# Fitting a nanobody to an EfeO-type cupredoxin-like domain

The surface considered here belongs to an EfeO-type cupredoxin-like domain-containing protein from Nitrospira. Its strands expose several threonines, an isoleucine and an aspartate, while its loops carry prolines, valines and a phenylalanine. All structures and binding effects described below are computational predictions, not measurements.

Target sequence: MGACRLIGAVGLMIALQVAGTQAADVAQPVPPFVVPMAADGVQRATIILDSYSYTPNHVIVEAGKPVELTLTSVTTITPHNFIIKELSVEQDVSAGKTITIKFTPTQTGTFPIYCDKRLWPLPSHRNKGMEGKFEVK

Starting nanobody: QVQLQESGGGLVQAGGSLRLSCAASGSISGIYFWGWYRQAPGKLRELVAAILNNGRTFYADSVKGRFTISRDNAKNTVYLQMNSLKAEDTAVYYCNAIGFYDSSQDNYWGQGTQVTVSS

In silico complex, binder last:
């Protein structure tokens, strides 16, 4: 009559520590870029154009010395441009293209960089965040 | 000091596949752009594929659906898987990596690897 089976339940509480996904993998703006002077006296930088950003988006150069910017667009369809109105820099950059521009800024200050492309009724690319700063010291 | 070394190029028949690798020597941190460019004789160098530090990818229209870029951060290596190859894919393929160290931009290029697609 009646075998009583006592199975001792040892409750092991495993504290599951979920390693949170680090937000460091979320895209962050790169720091302000002080463009180095190359041995030939030219200040060279590469700027990646994406929807809707420039990377870097804060570029710092020395006045009175030549600047050479390589603009590489990694967008699939959307055209962009690169405008520094106060320095008379306006360059279209078609989707997937790389363009090199050269200029010598003499006016010191901090000037907006922006993309003025727009497909109405959508917001302009600038309003979507495609802007930055070009600083001439 | 960082150097990029491409490998995996060669001769392949149309419709075939190749996998390019670009391995970085030394310790790389701060890379935010990996790109594969190609240049055929008499043509300008063009961006074929790219991968950003946030994982976003780009493909030129001529290679979409056939090429796949990926990276292995543990090996400091980026790959280009090229499927359904066409004669028009014949070119020298160059690896490019761009990053920052402190306030300085580092822009690295490999020496290139030849891909030749025969019909």

In the starting binder, CDR1 rests Y32 on target V30 and T55, and F33 on target I48 and V74. In CDR2, R56 forms a salt bridge with target D50, and F58 covers target V74, T75, T76 and G96. CDR3 reaches target V30, F33 and T46. Note that each chain has its own F33.

Every swap is in the binder. Each mutant is made from, and compared with, the best design so far, called the template.

## 1. Y32E/N107Q

The modeled complex suggests that Y32E/N107Q loosens binding relative to the template. Binder Y32 originally lies against target V30 and T55, and binder N107 hydrogen-bonds to target T46, but the mutant cannot be placed reliably. A charge beside valine may be costly, and the longer glutamine may overshoot its partner, though the effects cannot be separated. The template stays.

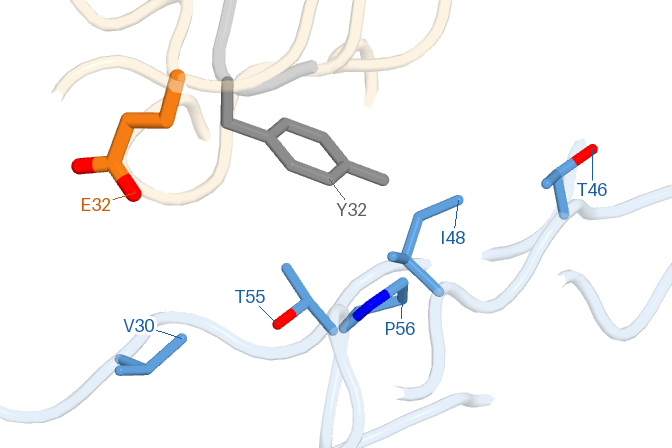
Y32E near target V30, I48 and T55, with the old side chain gray, the new one orange and target residues blue. These views use one predicted model apiece and draw its polar contacts as dashes; only those that persist from model to model count as bonds in the text.

## 2. F100S/S104F

Versus the template, F100S/S104F is predicted to bind about equally well. The binder shifts, and its position 100 trades target V30 and F33 for P31. Binder S104 only grazes target P36, whereas the new F104 rests on target V34. The gains may offset the losses, and neither swap is kept.

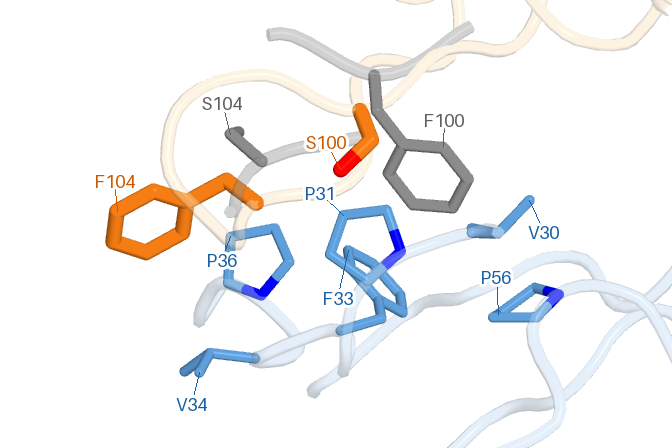
F100S/S104F with target V30, P31, F33, V34 and P36.

## 3. F100M

For F100M, the takeaway is that predicted binding holds roughly steady. Methionine keeps the contact with target V30 and exchanges target F33 for P31. The pose moves, and binder F58 loses target T76. An aromatic ring thus seems dispensable at binder position 100, but with no gain the template is unchanged.

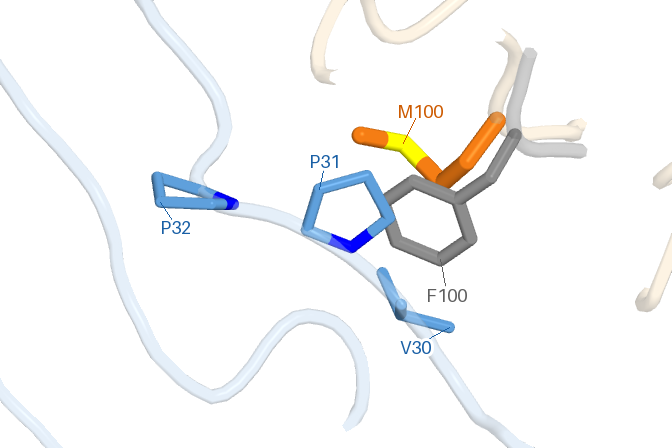
F100M beside target V30, P31 and P32, with the old binder overlaid on the new pose.

## 4. F100Y/S103D

The F100Y/S103D mutant is expected to bind the target worse. In the template, F100 lies on target V30 and F33, and S103 brushes target V34. Both swaps add polarity near hydrocarbon side chains, which could make shedding water more costly. No dependable pose is available to check this, and the pair is dropped.

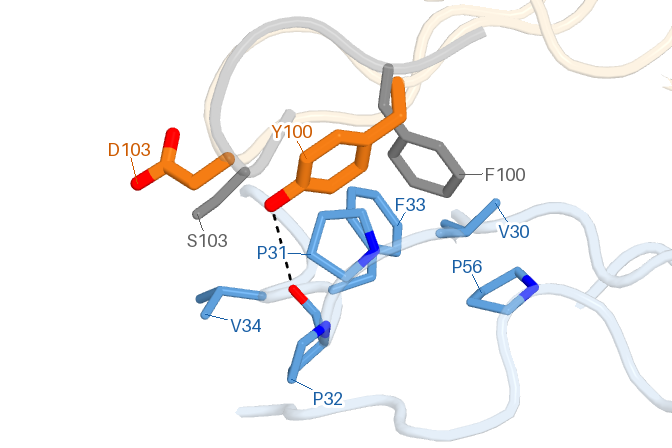
F100Y/S103D with target V30, F33 and V34.

## 5. F100M/Q105W

Once F100M/Q105W is introduced, the binder is predicted to grip the target far more tightly. Binder Q105 contacts only target F33, but W105 spreads across target V30, F33, T55 and P56. Binder position 100 moves from target V30 and F33 to P31. As the pose shifts, the binder framework joins in, with Y37 meeting target T72 and T98, and L47 meeting target T72.

Because F100M alone is neutral, the gain points to tryptophan, at least alongside methionine. Its broad indole ring plausibly covers this mostly nonpolar patch as glutamine cannot. The double mutant becomes the template.

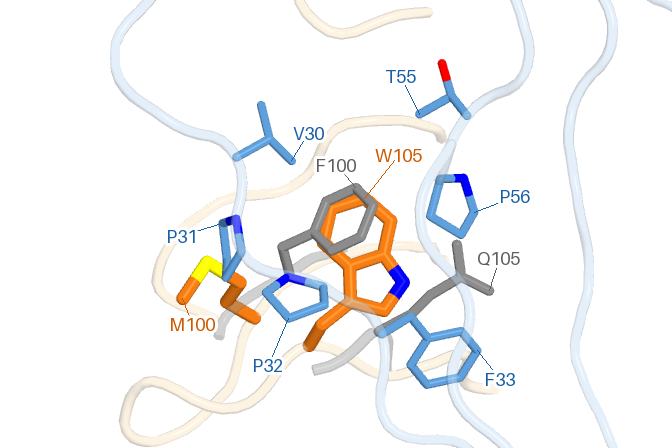
F100M/Q105W with target V30, P31, F33, T55 and P56, the old binder overlaid on the new pose.

## 6. F33T/R56E

Within the binding region, F33T/R56E strongly disfavors binding in the model. No convincing pose remains. Threonine is much smaller than the ring that covers target I48 and V74, and glutamate replaces the salt-bridge partner of target D50 with a like charge. Either could account for the loss, and both are discarded.

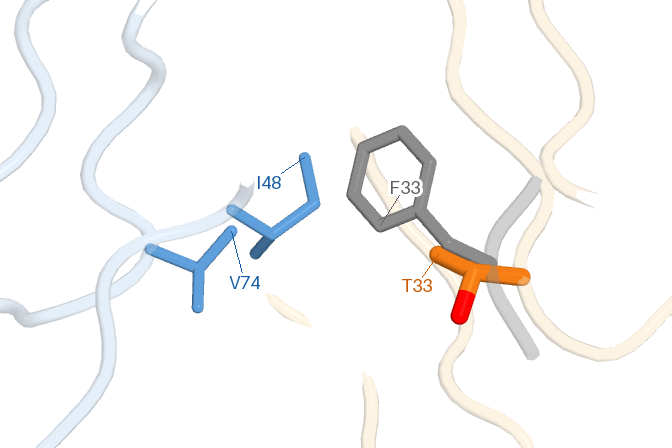
F33T near target I48 and V74, with the mutant overlaid on the earlier pose.

## 7. S29L/W105Q

The modeled complex suggests that S29L/W105Q greatly loosens binding. Binder position 29 has no lasting target contact with either side chain. Binder Q105 keeps target F33 and hydrogen-bonds to the backbone of target T46, but gives up target V30, T55 and P56. In the shifted pose, binder M100 picks up target V30 and F33, while binder Y37 leaves target T72 and T98. Loss of the indole is the likelier cause, and the template stands.

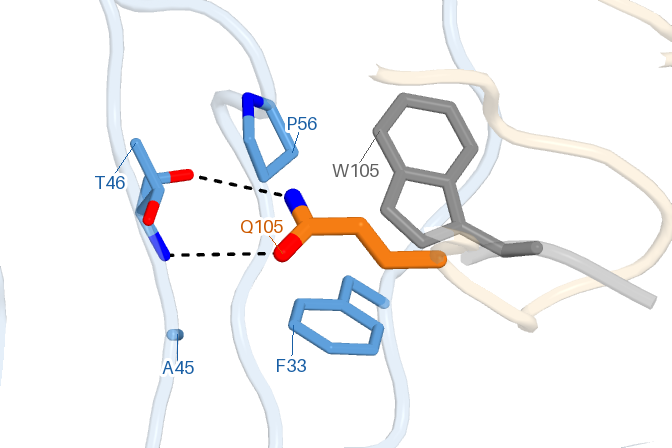
W105Q with target F33, A45, T46 and P56, the old binder overlaid on the new pose.

## 8. G55N/D102G

Versus the template, G55N/D102G is computed to bind better. Binder position 55 makes no steady target contact before or after, and position 102 goes from none to a glancing touch on target P31. These contacts do not explain the gain, although glycine might let CDR3 bend more easily. Both swaps pass into the template.

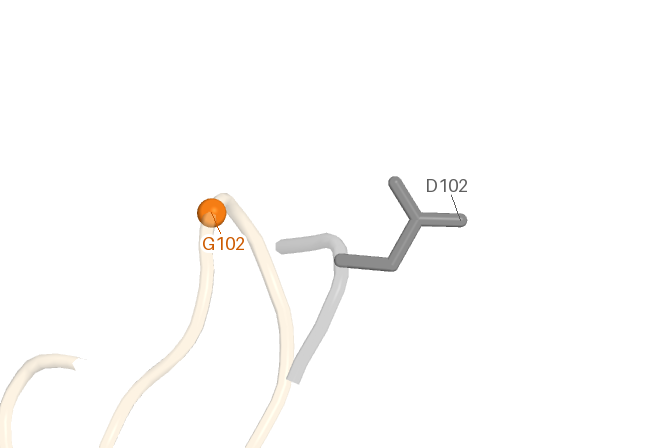
D102G, with the old binder overlaid on the new pose and no target residue near enough to draw.

## 9. F58G/S104A

For F58G/S104A, predicted binding deteriorates sharply. The template's F58 lies across target V74, T76 and G96, whereas its S104 merely skims target P31 and P32. The mutant has no trustworthy pose. Removing the whole aromatic side chain probably matters more than trimming a hydroxyl, though the swaps are not tested apart. Neither is retained.

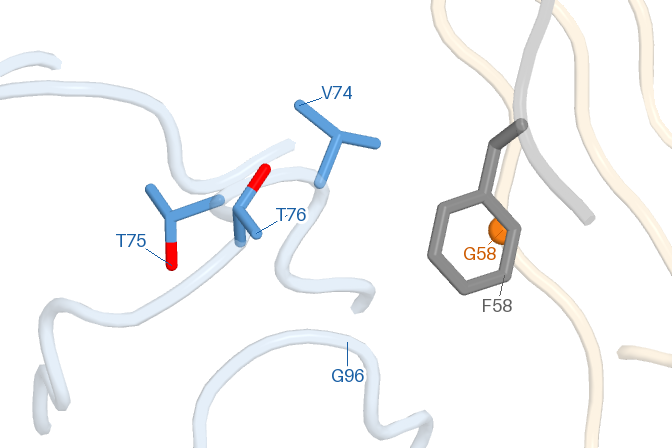
F58G with target V74, T75, T76 and G96.

## 10. F33Y/G102Q

The F33Y/G102Q mutant is expected to bind far worse. Binder Y33 keeps target I48 but loses V74, and binder Q102 lacks glycine's light touch on target P31. Elsewhere, binder W105 leaves target P56, and binder W109 loses a hydrogen bond to target T46. The added hydroxyl may suit the nonpolar patch poorly, or the loop may need glycine's flexibility. The template is kept.

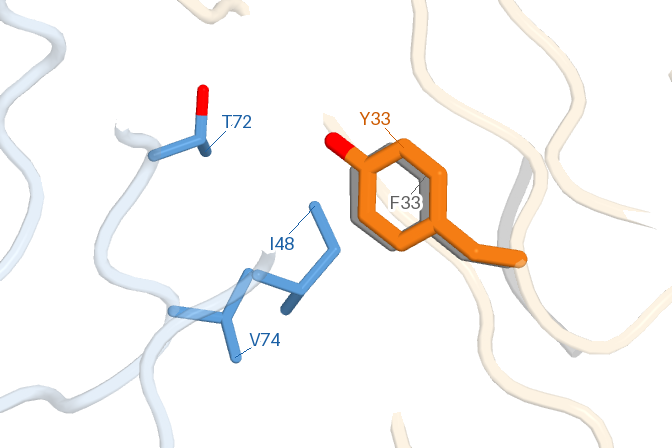
F33Y beside target I48, T72 and V74.

## 11. S103H/S104D

With S103H/S104D in place, the binder is predicted to hold the target much more loosely. Both serines brush target P31, and binder S104 also brushes target P32, but their replacements make no stable contact. Binder R56 gains a hydrogen bond to the backbone of target V74, yet binder Y32, F33 and W109 lose target I48, V74 and T46, respectively. Added bulk or charge in CDR3 may therefore disturb distant parts of the interface. The pair is rejected.

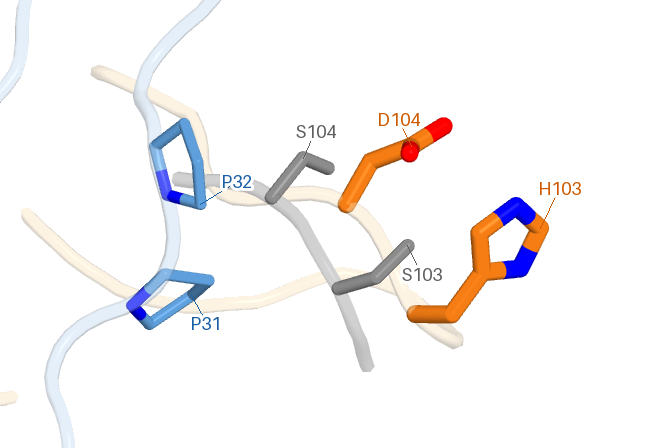
S103H/S104D next to target P31 and P32.

## 12. Y32N

Within CDR1, Y32N disfavors modeled binding. In the current template, tyrosine sits against target I48 and T55, whereas asparagine scarcely reaches T55. This single swap suggests that the position needs a large packing surface, consistent with the loss seen in the mutant containing Y32E. Tyrosine stays.

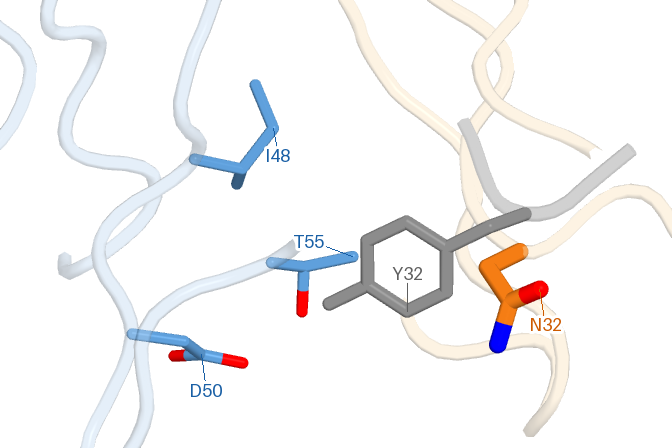
Y32N with target I48, D50 and T55.

## 13. N107T

The modeled complex suggests that N107T loosens binding substantially. Binder N107 now rests on target F33 and T46 and hydrogen-bonds to the T46 backbone. Threonine contacts target F33 and A45 but lacks that bond, and binder F33 also slips off target V74. Asparagine's amide appears to have the reach and geometry this site needs, so it is retained.

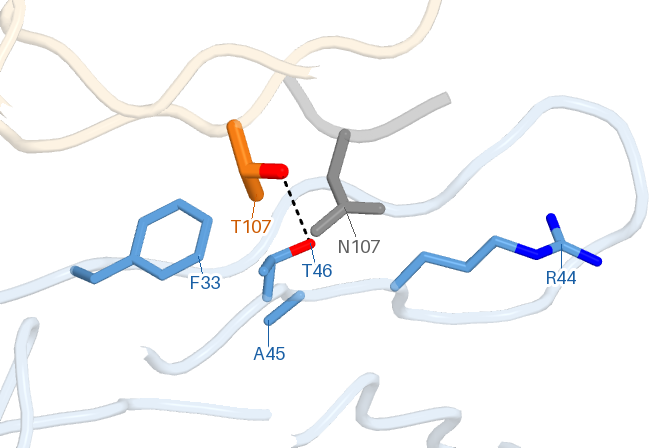
N107T with target F33, R44, A45 and T46.

## 14. Y32S/F33I

Versus the template, Y32S/F33I is predicted to bind far worse. The two rings together cover target I48, T55 and V74, and without them no reliable pose emerges. Isoleucine preserves hydrophobic character at binder position 33, but that appears insufficient with serine next door. The template is unchanged.

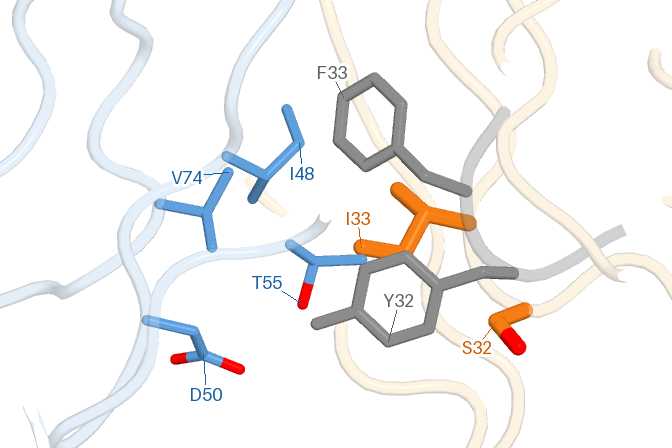
Y32S/F33I with target I48, D50, T55 and V74.

## 15. N96S

For N96S, the takeaway is that computed binding improves. Binder N96 only grazes target T46, and serine makes no persistent target contact, while binder N107 gains packing against target A45. The benefit is presumably indirect, with the smaller side chain perhaps letting CDR3 settle against the strand. N96S joins the template.

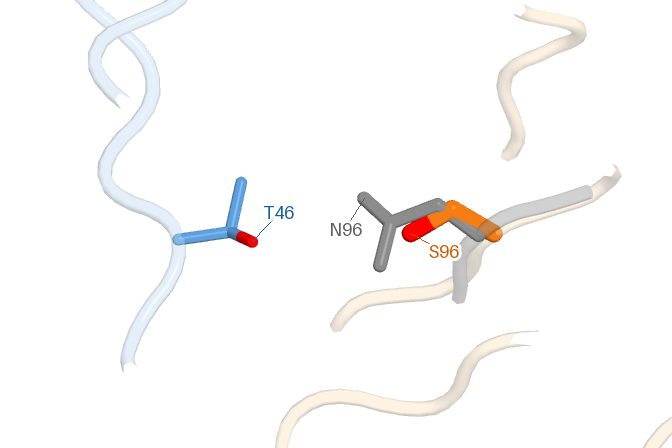
N96S near target T46.

## 16. W105Q

The W105Q mutant is expected to bind the target far worse. In the template, W105 covers target V30, P31 and F33 and hydrogen-bonds to the P31 backbone. With glutamine, the binder cannot be positioned with confidence. Here the swap is isolated, which supports the importance of the indole inferred from mutants 5 and 7. Tryptophan is kept.

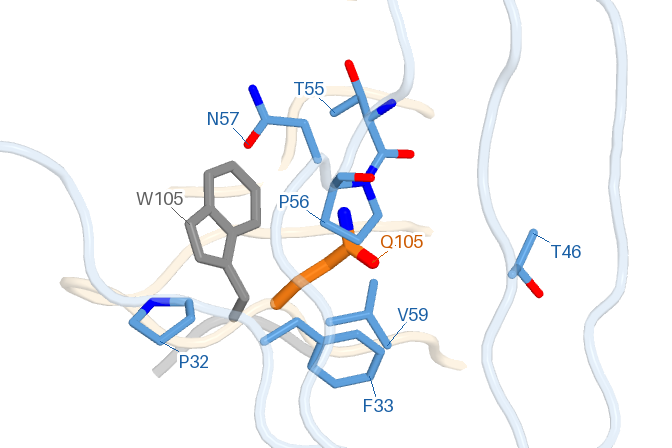
W105Q with target P32, F33, T55 and P56, the mutant overlaid on the earlier pose.

## The resulting design

The best design is mutant 15, which carries G55N/N96S/F100M/D102G/Q105W. It is predicted to bind far better than the starting nanobody, and its interface is modeled with confidence.

Final sequence: QVQLQESGGGLVQAGGSLRLSCAASGSISGIYFWGWYRQAPGKLRELVAAILNNNRTFYADSVKGRFTISRDNAKNTVYLQMNSLKAEDTAVYYCSAIGMYGSSWDNYWGQGTQVTVSS

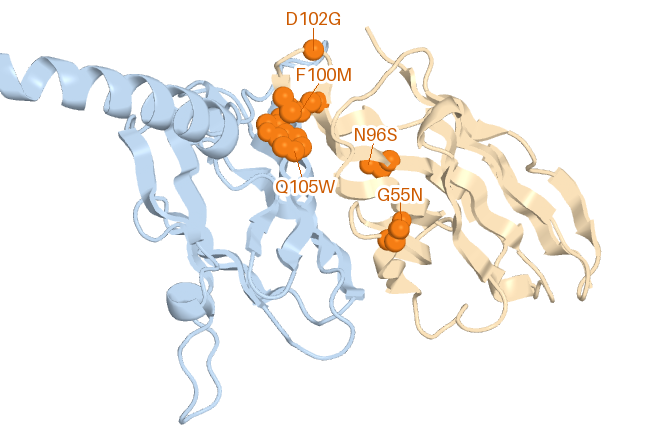
The whole final complex, with the target pale blue, the binder pale orange and side chains that differ from the start as orange spheres.

## What this target wants from a binder

The predictions favor aromatic side chains over the target's nonpolar patches. Binder W105 covers target V30, P31 and F33; binder Y32 and F33 share target I48 and extend to T55 and V74; and binder F58 lies across target V74 to T76 and G96. Binder I98 adds aliphatic packing on target T46 and I48, and framework residues Y37 and L47 meet target T72.

The favored polar groups are an asparagine at binder position 107 for the backbone of target T46 and, less directly tested, an arginine at binder position 56 opposite target D50. Binder Y37 and W109 add hydrogen bonds to target T72 and T46, respectively. Away from the main contacts, the predictions favor serine at binder position 96 and accept methionine at 100. Paired swaps hint that small residues suit binder positions 102 to 104.

The models argue most clearly against replacing binder Y32 or W105 with a smaller polar residue, or N107 with threonine. On the weaker evidence of paired swaps, they also discourage altering binder F33 or F58, placing an acid opposite target D50, and adding bulk or negative charge beside target P31 and P32.